A methionine on an exposed helix sits at the centre of this site, with two leucines to one side and a cluster of acidic side chains to the other. The target is a DNA polymerase beta domain protein region, and the binder is a nanobody.

Target sequence: MNLPELTPAQKRLVEELCRRHFVRRLALFGSFARGEGREGSDVDLLVSFLEDREPGLLGLMALQEDLGEAFGRTVDLHTPEDLSRFFRDRVVREAVDLLGLVLR

Starting nanobody: QVQLQESGGGLVQAGGSLRLSCAASGRTDNIRVMAWFRQTPGKEREFVAAILLRRGRILYADSVKGRLTISRGNAKNTVSLQMNVLKPDDTAVYYCAAHDVEGGQVDDYWGQGTQVTVSS

Backbone model:
């Protein structure tokens, strides 16, 4: 199954979280990006941040929790550096930007 | 803005237990994560455990799962680390850390650390 479309309220919340956390890009990958998700599947998200604003581990945990609340599902948040070189190329090809917001 | 004070470290024999505590003070209303890290000389700091304070989700490093338990303390903005079946490899300085969403910085707040020494 595909990821259910976010409501306007959910989209606004995600946008606010991205601005507050200095997110440059937020993209969907994994099973939901391929249309292979299940009702209980986690949402795999790829995140990048503005230059010199990448948070530490705790900041990523907090953002992951907040995004999970906004999606109403468990979110697994990843940076490009977290991905192996094998998976990185595939993830880049299949990732779908969730929002058109790019912060400079 | 946030000060962290660890306590409870010390010397213990292998197989023993210790309970560490960390209290946050200052502007604590927006703390979202409290966590424990540890560091041995010559190595990078290692994540141990975290609690996400809004919903209470708990995360552990694989190396400590089942032996170390993070929990909220009775006092507001206090977390504890119960350490059971301690091994010499658990010898380290244990640091409390906190993430404050309103702080706006990439760096977290850190305590001064408390030494845990596990003798064989």
């Amino acid at each position: 199954m595909n990821l259910p479309e976010l409501t306007p309220a959910q989209k606004r919340l995600v946008e606010e979280l991205c601005r507050r956390h200095f997110v440059r890009r937020l993209a969907l990958f994994g099973s939901f990006a391929r249309g292979e998700g299940r009702e209980g599947s986690d949402v795999d998200l790829l995140v990048s941040f503005l230059e010199d604003r990448e948070p530490g581990l705790l900041g990523l945990m907090a953002l992951q929790e907040d995004l999970g609340e906004a999606f109403g599902r468990t979110v697994d948040l990843h940076t490009p550096e977290d991905l192996s070189r094998f998976f990185r190329d595939r993830v880049v090809r299949e990732a779908v930007d969730l929002l058109g917001l790019v912060l400079r | 803005q946030v000060q962290l004070q660890e306590s409870g470290g010390g010397l213990v024999q292998a197989g023993g237990s210790l309970r560490l505590s960390c209290a946050a003070s200052g502007r604590t209303d927006n703390i979202r994560v409290m966590a424990w890290f540890r560091q041995t000389p010559g190595k990078e700091r290692e994540f141990v455990a975290a609690i996400l304070l809004r919903r209470g989700r708990i995360l552990y490093a694989d190396s400590v799962k089942g032996r170390l338990t993070i929990s909220r303390g009775n006092a507001k903005n206090t977390v504890s680390l119960q350490m059971n079946v301690l091994k010499p490899d658990d010898t380290a300085v244990y640091y409390c850390a906190a993430h404050d969403v309103e702080g706006g910085q990439v760096d977290d707040y850190w305590g001064q650390g408390t030494q845990v020494t596990v003798s064989s």

Every structure and binding effect here is computed, and none has been measured. Numbering runs sequentially along each chain and follows no antibody scheme.

At the start, the binder's Phe47, Ala50, Leu52 and Leu59 surround that methionine, target Met61. Framework Phe37 and Phe47, with His99 of CDR3, help cover target Leu57 and Leu58. Arg32 of CDR1 and Arg54 and Arg55 of CDR2 form salt bridges with the target's acidic cluster of Glu65, Asp66 and Glu69.

The first candidate, p.Leu52Val + p.Arg57His, is predicted to leave binding about where it was. The shorter Val52 still touches target Glu65 but no longer reaches Met61, while His57, like the arginine, only grazes the target. Binder Arg32 and Arg54 each lose a salt bridge and Arg55 gains one to Glu65, perhaps in compensation. The starting design remains the current lead.

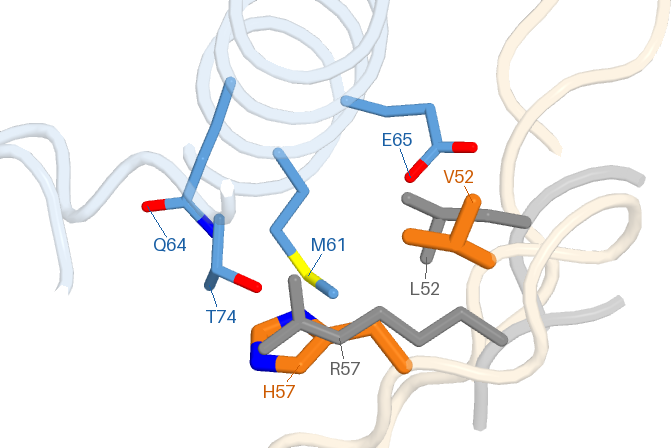
The edits p.Leu52Val + p.Arg57His, with old side chains in gray, new ones in orange, and target Met61, Gln64, Glu65 and Thr74 in blue. The close-ups each come from a single predicted structure, whose polar contacts are dashed; some don't hold up in repeat predictions, and the text doesn't count them.

Within the binder, p.Arg32His + p.Arg57Leu sharply decreases predicted affinity. Arg32 bridges target Glu65 and Asp66 in the current lead, whereas Arg57 is peripheral, and the candidate cannot be placed reliably on the target. A shorter, mostly neutral histidine probably cannot replace those bridges, though the two edits are not separated.

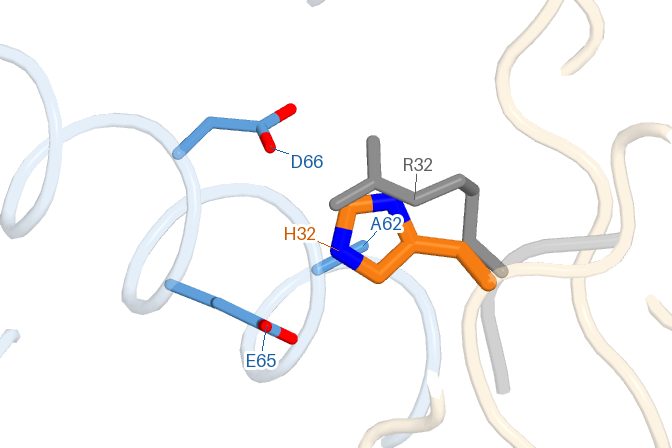
The edit p.Arg32His beside target Ala62, Glu65 and Asp66.

If p.Arg55Ser + p.Gln105Ile is made, the binder is expected to bind far better. Position 55 gives up its salt bridge to target Glu69, and the serine hydrogen-bonds to Glu65 through both backbone and side chain. Binder Arg32 and Arg57 gain hydrogen bonds to the target backbone at Ala62 and Val75, respectively. A small polar residue may let CDR2 seat more closely. Position 105 makes no lasting contact before or after, but its share cannot be ruled out. Both edits are carried forward.

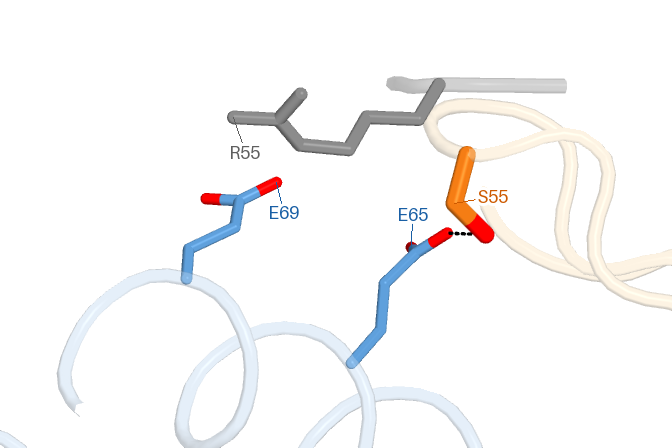
The edit p.Arg55Ser beside target Glu65 and Glu69.

Applied to this new lead, p.Leu59Tyr + p.His99Phe is predicted to be detrimental to binding. Both positions keep their packing, while Tyr59 adds a hydrogen bond to target Gln64 and Phe99 reaches target Ala62. However, binder Arg32 loses its hydrogen bond to Ala62, and Val33 and Phe37 come off target Met61 and Leu57. The larger rings may gain contacts at their neighbours' expense, and neither is kept.

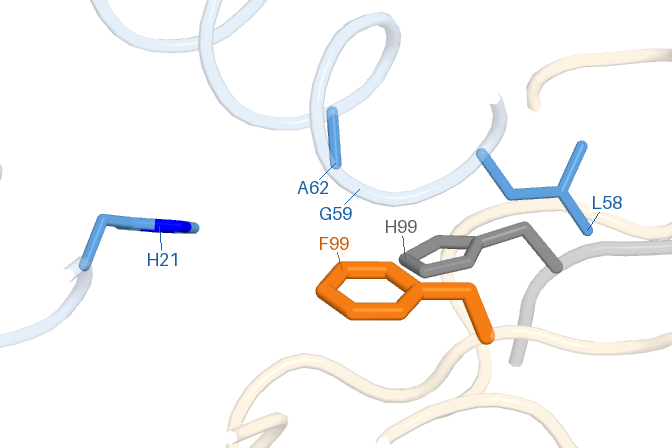
The edit p.His99Phe with target His21, Leu58, Gly59 and Ala62.

Placed in the current lead, p.Arg32Asn + p.Arg54Tyr shifts modelled binding very unfavorably. Between them, these arginines pair with target Glu65, Asp66 and Glu69, and without them no convincing complex emerges. The likely reason is that neutral side chains leave the acidic cluster without countercharge.

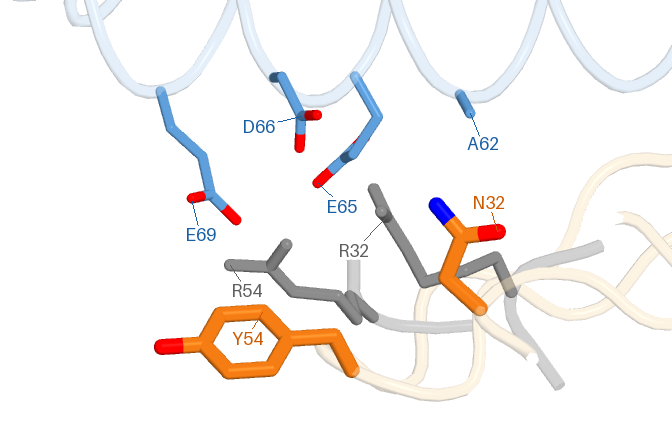
The edits p.Arg32Asn + p.Arg54Tyr with target Ala62, Glu65, Asp66 and Glu69.

The p.Ala50Ile + p.Leu59Asp change greatly lowers computed affinity. Both original residues lie against target Met61, and the candidate's position is uncertain. Isoleucine may crowd the methionine, while aspartate would put a charge against a nonpolar surface.

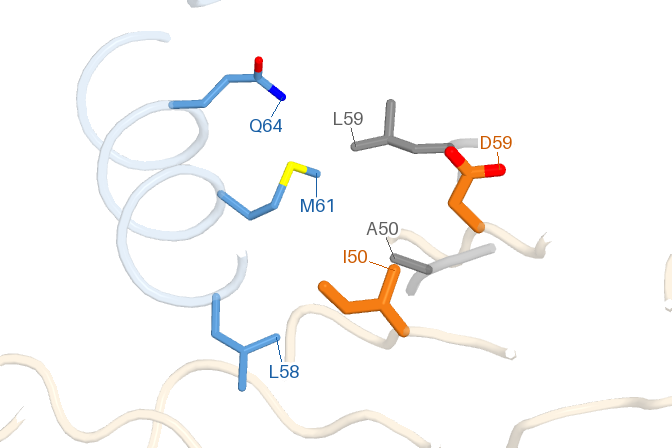
The edits p.Ala50Ile + p.Leu59Asp with target Leu58, Met61 and Gln64.

With p.Ser55Val + p.Ala98Pro, the binder is expected to bind far worse. No dependable model of the complex results, but valine lacks the hydroxyl that Ser55 offers target Glu65. Binder Ala98 only brushes target Leu58, so any harm from proline may come through the backbone at the base of CDR3.

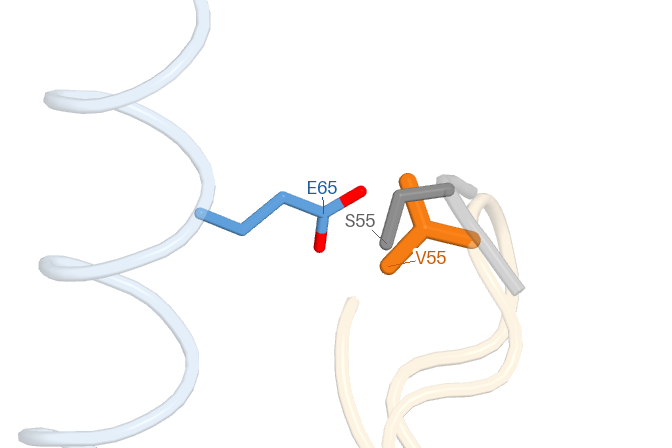
The edit p.Ser55Val beside target Glu65.

The combination p.Arg32Gly + p.Ser55Asp + p.His99Phe + p.Asp108Gln is predicted to be highly detrimental. It removes the Arg32 salt bridges, puts a carboxylate where Ser55 meets target Glu65, and alters two residues near target Leu58. Charge mismatch is plausible, but with four edits and no trustworthy placement, none can be singled out.

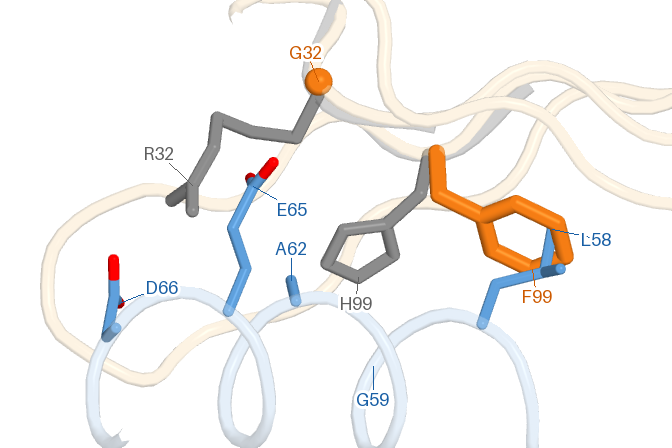
The edits p.His99Phe + p.Arg32Gly, overlaid on the current lead's pose, with target Leu58, Gly59, Ala62, Glu65 and Asp66.

Introducing p.Arg32Asn + p.Ala98Val moves predicted binding steeply downward. The binding geometry is unresolved. Ala98 has little contact to lose, whereas Arg32 engages target Ala62, Glu65 and Asp66. Each candidate so far that replaces this arginine fares badly, which suggests that its reach and charge matter, although it is never changed alone.

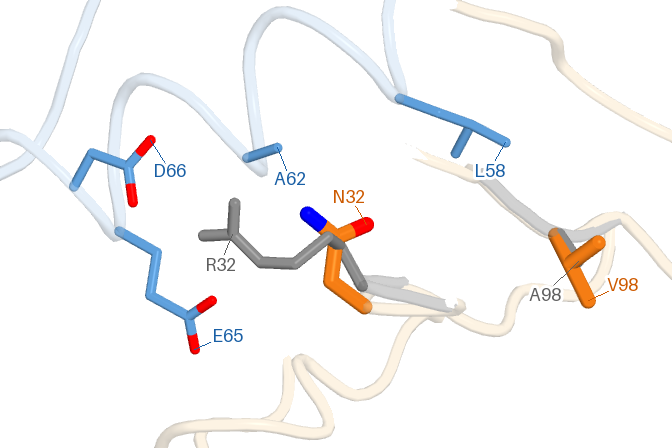
The edits p.Arg32Asn + p.Ala98Val, overlaid on the current lead's pose, with target Leu58, Ala62, Glu65 and Asp66.

Within the binder, p.Leu53Asn + p.His99Ile greatly decreases modelled affinity. Leu53 merely skims target Glu65, but His99 rests on target Leu58 and Gly59. A flat ring may fit over the glycine better than branched isoleucine does, though there is no reliable complex to check this against.

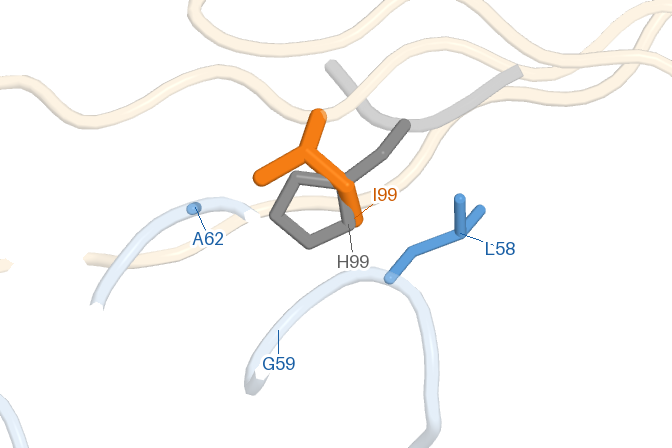
The edit p.His99Ile with target Leu58, Gly59 and Ala62.

If p.Arg57Phe + p.Ala97Tyr is made, binding is predicted to be far worse. In the current lead, Arg57 hydrogen-bonds to the backbone of target Val75 and pairs with Asp76, and a phenylalanine side chain can do neither. Tyrosine also adds considerable bulk where Ala97 just reaches target Leu58. Either could explain why the candidate finds no well-defined position.

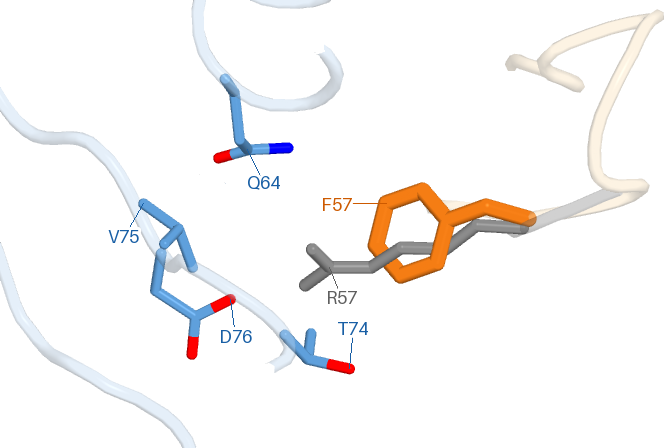
The edit p.Arg57Phe, overlaid on the current lead's pose, with target Gln64, Thr74, Val75 and Asp76.

Applied to the current lead, p.Leu53Ala + p.Asp100Val is predicted to benefit binding. Position 53 still only grazes target Glu65, and position 100 has no persistent contact in either form. Nearby, binder Arg54 gains a backbone hydrogen bond to Glu65, while Phe37 slips off target Leu57. The effect looks indirect, perhaps through the way the loops settle. Both edits join the current lead.

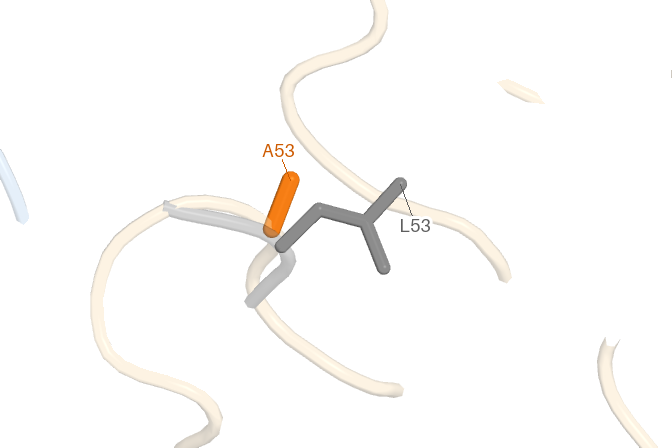
The edit p.Leu53Ala, with no target residue near enough to draw.

Placed in that lead, p.Ile58Leu + p.Glu102Ile + p.Gly104Asp + p.Val106Pro shifts computed binding favorably. None of these binder positions holds a steady contact just before or after the change. Elsewhere, binder Phe37 regains target Leu57 and Asp108 settles against target Leu58. Proline may stiffen CDR3, but the contacts do not reveal which edit helps. All four are carried forward.

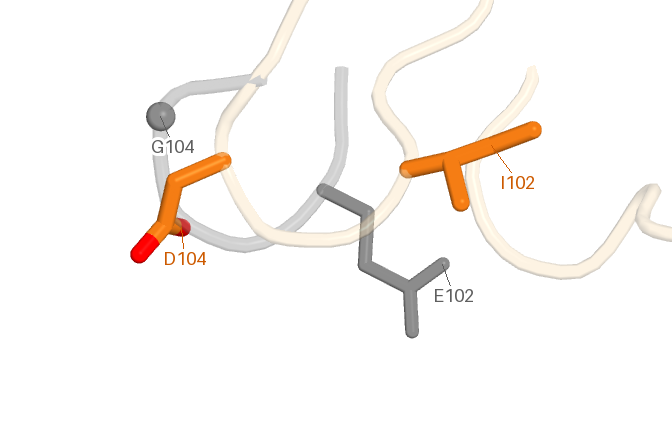
The edits p.Gly104Asp + p.Glu102Ile, with no target residue near enough to draw.

The p.Val33Ile + p.Ser55Asn change sharply reduces predicted affinity. Ile33 keeps the valine's contacts with target Met61 and Ala62, but Asn55 loses the serine's hold on Glu65. Binder Arg32 also lets go of Ala62 and Glu65, and Arg57 pairs with that glutamate instead. Polarity alone may not suffice at position 55, or the larger Ile33 may displace its neighbour Arg32.

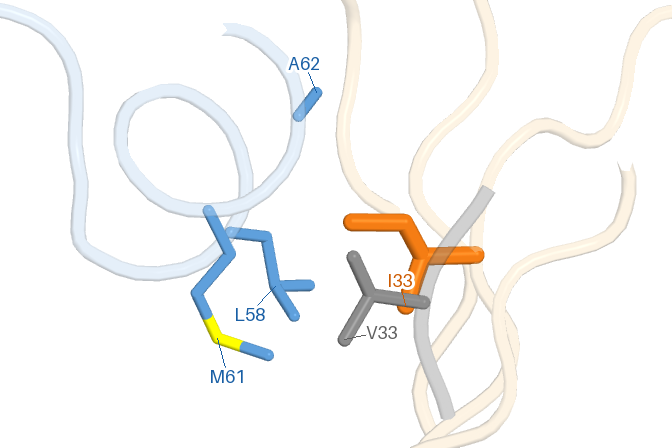
The edit p.Val33Ile with target Leu58, Met61 and Ala62.

With p.Leu52Phe + p.Ala53Leu, the binder is expected to bind much more weakly. Phe52 touches target Met61 and Glu65 as leucine does, and the restored Leu53 lacks even the alanine's faint contact. Again binder Arg32 loses Ala62 and Glu65 while Arg57 takes up the glutamate, suggesting that extra bulk disturbs the fit along the helix.

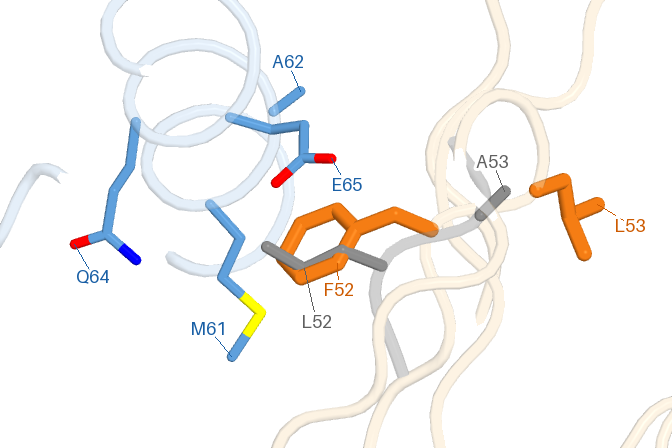
The edits p.Leu52Phe + p.Ala53Leu with target Met61, Ala62, Gln64 and Glu65.

The combination p.Val33Ala + p.Leu52Phe + p.Ala53Leu + p.Leu58Ile is predicted to be very harmful to binding. It repeats the previous pair, reverts the noncontacting binder position 58, and trims Val33, which lies on target Met61 and Ala62. No credible complex forms, so shrinking position 33 does not appear to offset the added bulk.

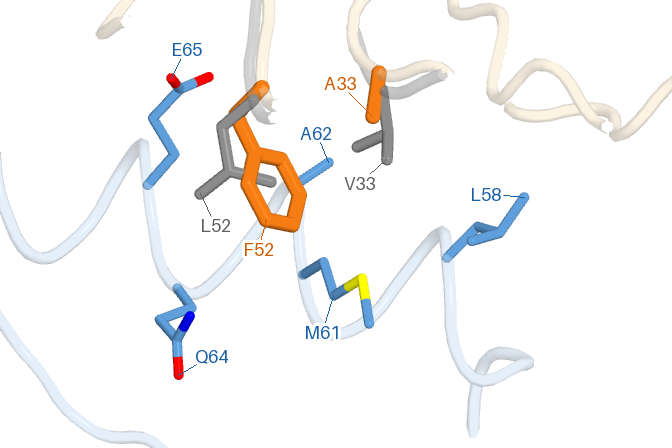
The edits p.Leu52Phe + p.Val33Ala, overlaid on the current lead's pose, with target Leu58, Met61, Ala62, Gln64 and Glu65.

Placed in the current lead, p.Val33Leu + p.Asp108Asn shifts modelled binding strongly for the worse. Leu33 retains target Met61 and Ala62, and Asn108 keeps target Leu58 while adding a hydrogen bond to the backbone of target Pro55. Yet the binder moves on the target, and Arg32 once more loses Ala62 and cedes Glu65 to Arg57. Either the longer leucine or the new hydrogen bond could drive that movement.

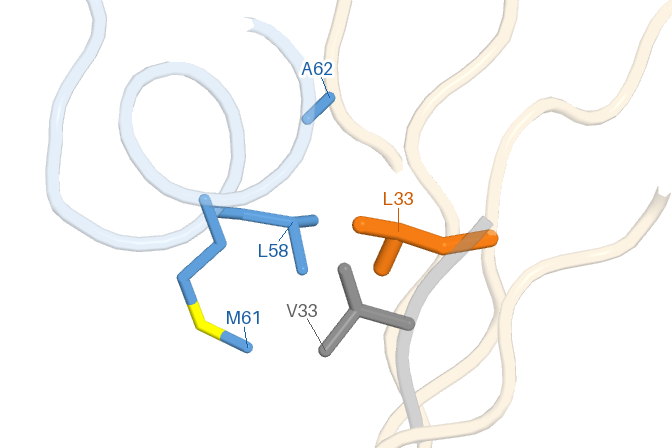
The edit p.Val33Leu with target Leu58, Met61 and Ala62.

The best design overall therefore carries p.Leu53Ala + p.Arg55Ser + p.Ile58Leu + p.Asp100Val + p.Glu102Ile + p.Gly104Asp + p.Gln105Ile + p.Val106Pro. Its interface is modelled with confidence, and it is predicted to bind far better than the starting nanobody.

Final sequence: QVQLQESGGGLVQAGGSLRLSCAASGRTDNIRVMAWFRQTPGKEREFVAAILARSGRLLYADSVKGRLTISRGNAKNTVSLQMNVLKPDDTAVYYCAAHVVIGDIPDDYWGQGTQVTVSS

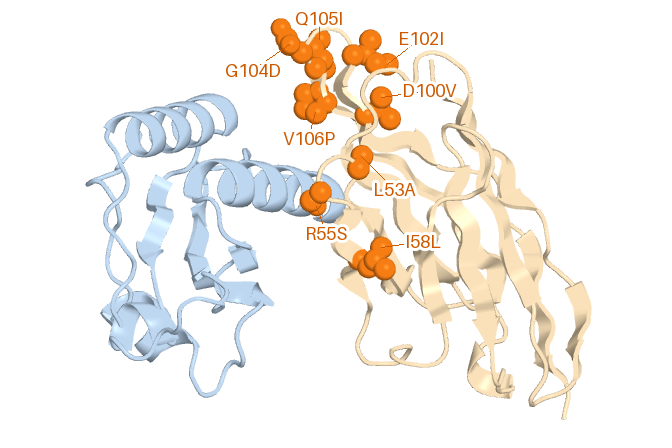
The whole final complex, with the target in pale blue, the binder in pale orange and side chains that differ from the start as orange spheres.

Against this target, the predictions favor a close-fitting hydrophobic surface bordered by arginines. Binder Val33, Phe47, Ala50, Leu52 and Leu59 enclose target Met61, while Phe37, Phe47, His99 and Asp108 cover target Leu57 and Leu58. The acidic cluster is best met by long, positive side chains at binder positions 32 and 54, with a small hydrogen-bonding serine at 55 facing Glu65. Binder Arg57 secures the adjacent target strand at Val75 and Asp76. Loop positions with little or no contact, such as 53 and several between 100 and 106, offer room for improvement.

The predictions disfavor removing those arginines, replacing Ser55 with valine, aspartate or asparagine, putting charge beside target Met61, and enlarging binder positions 33, 50, 52, 97 or 98. Since edits always come in groups, each of these preferences is an inference. The most consistent warning sign is Arg32 losing its hold on the target helix: every candidate that gives up its hydrogen bond to Ala62 is predicted to bind worse, whatever it gains elsewhere.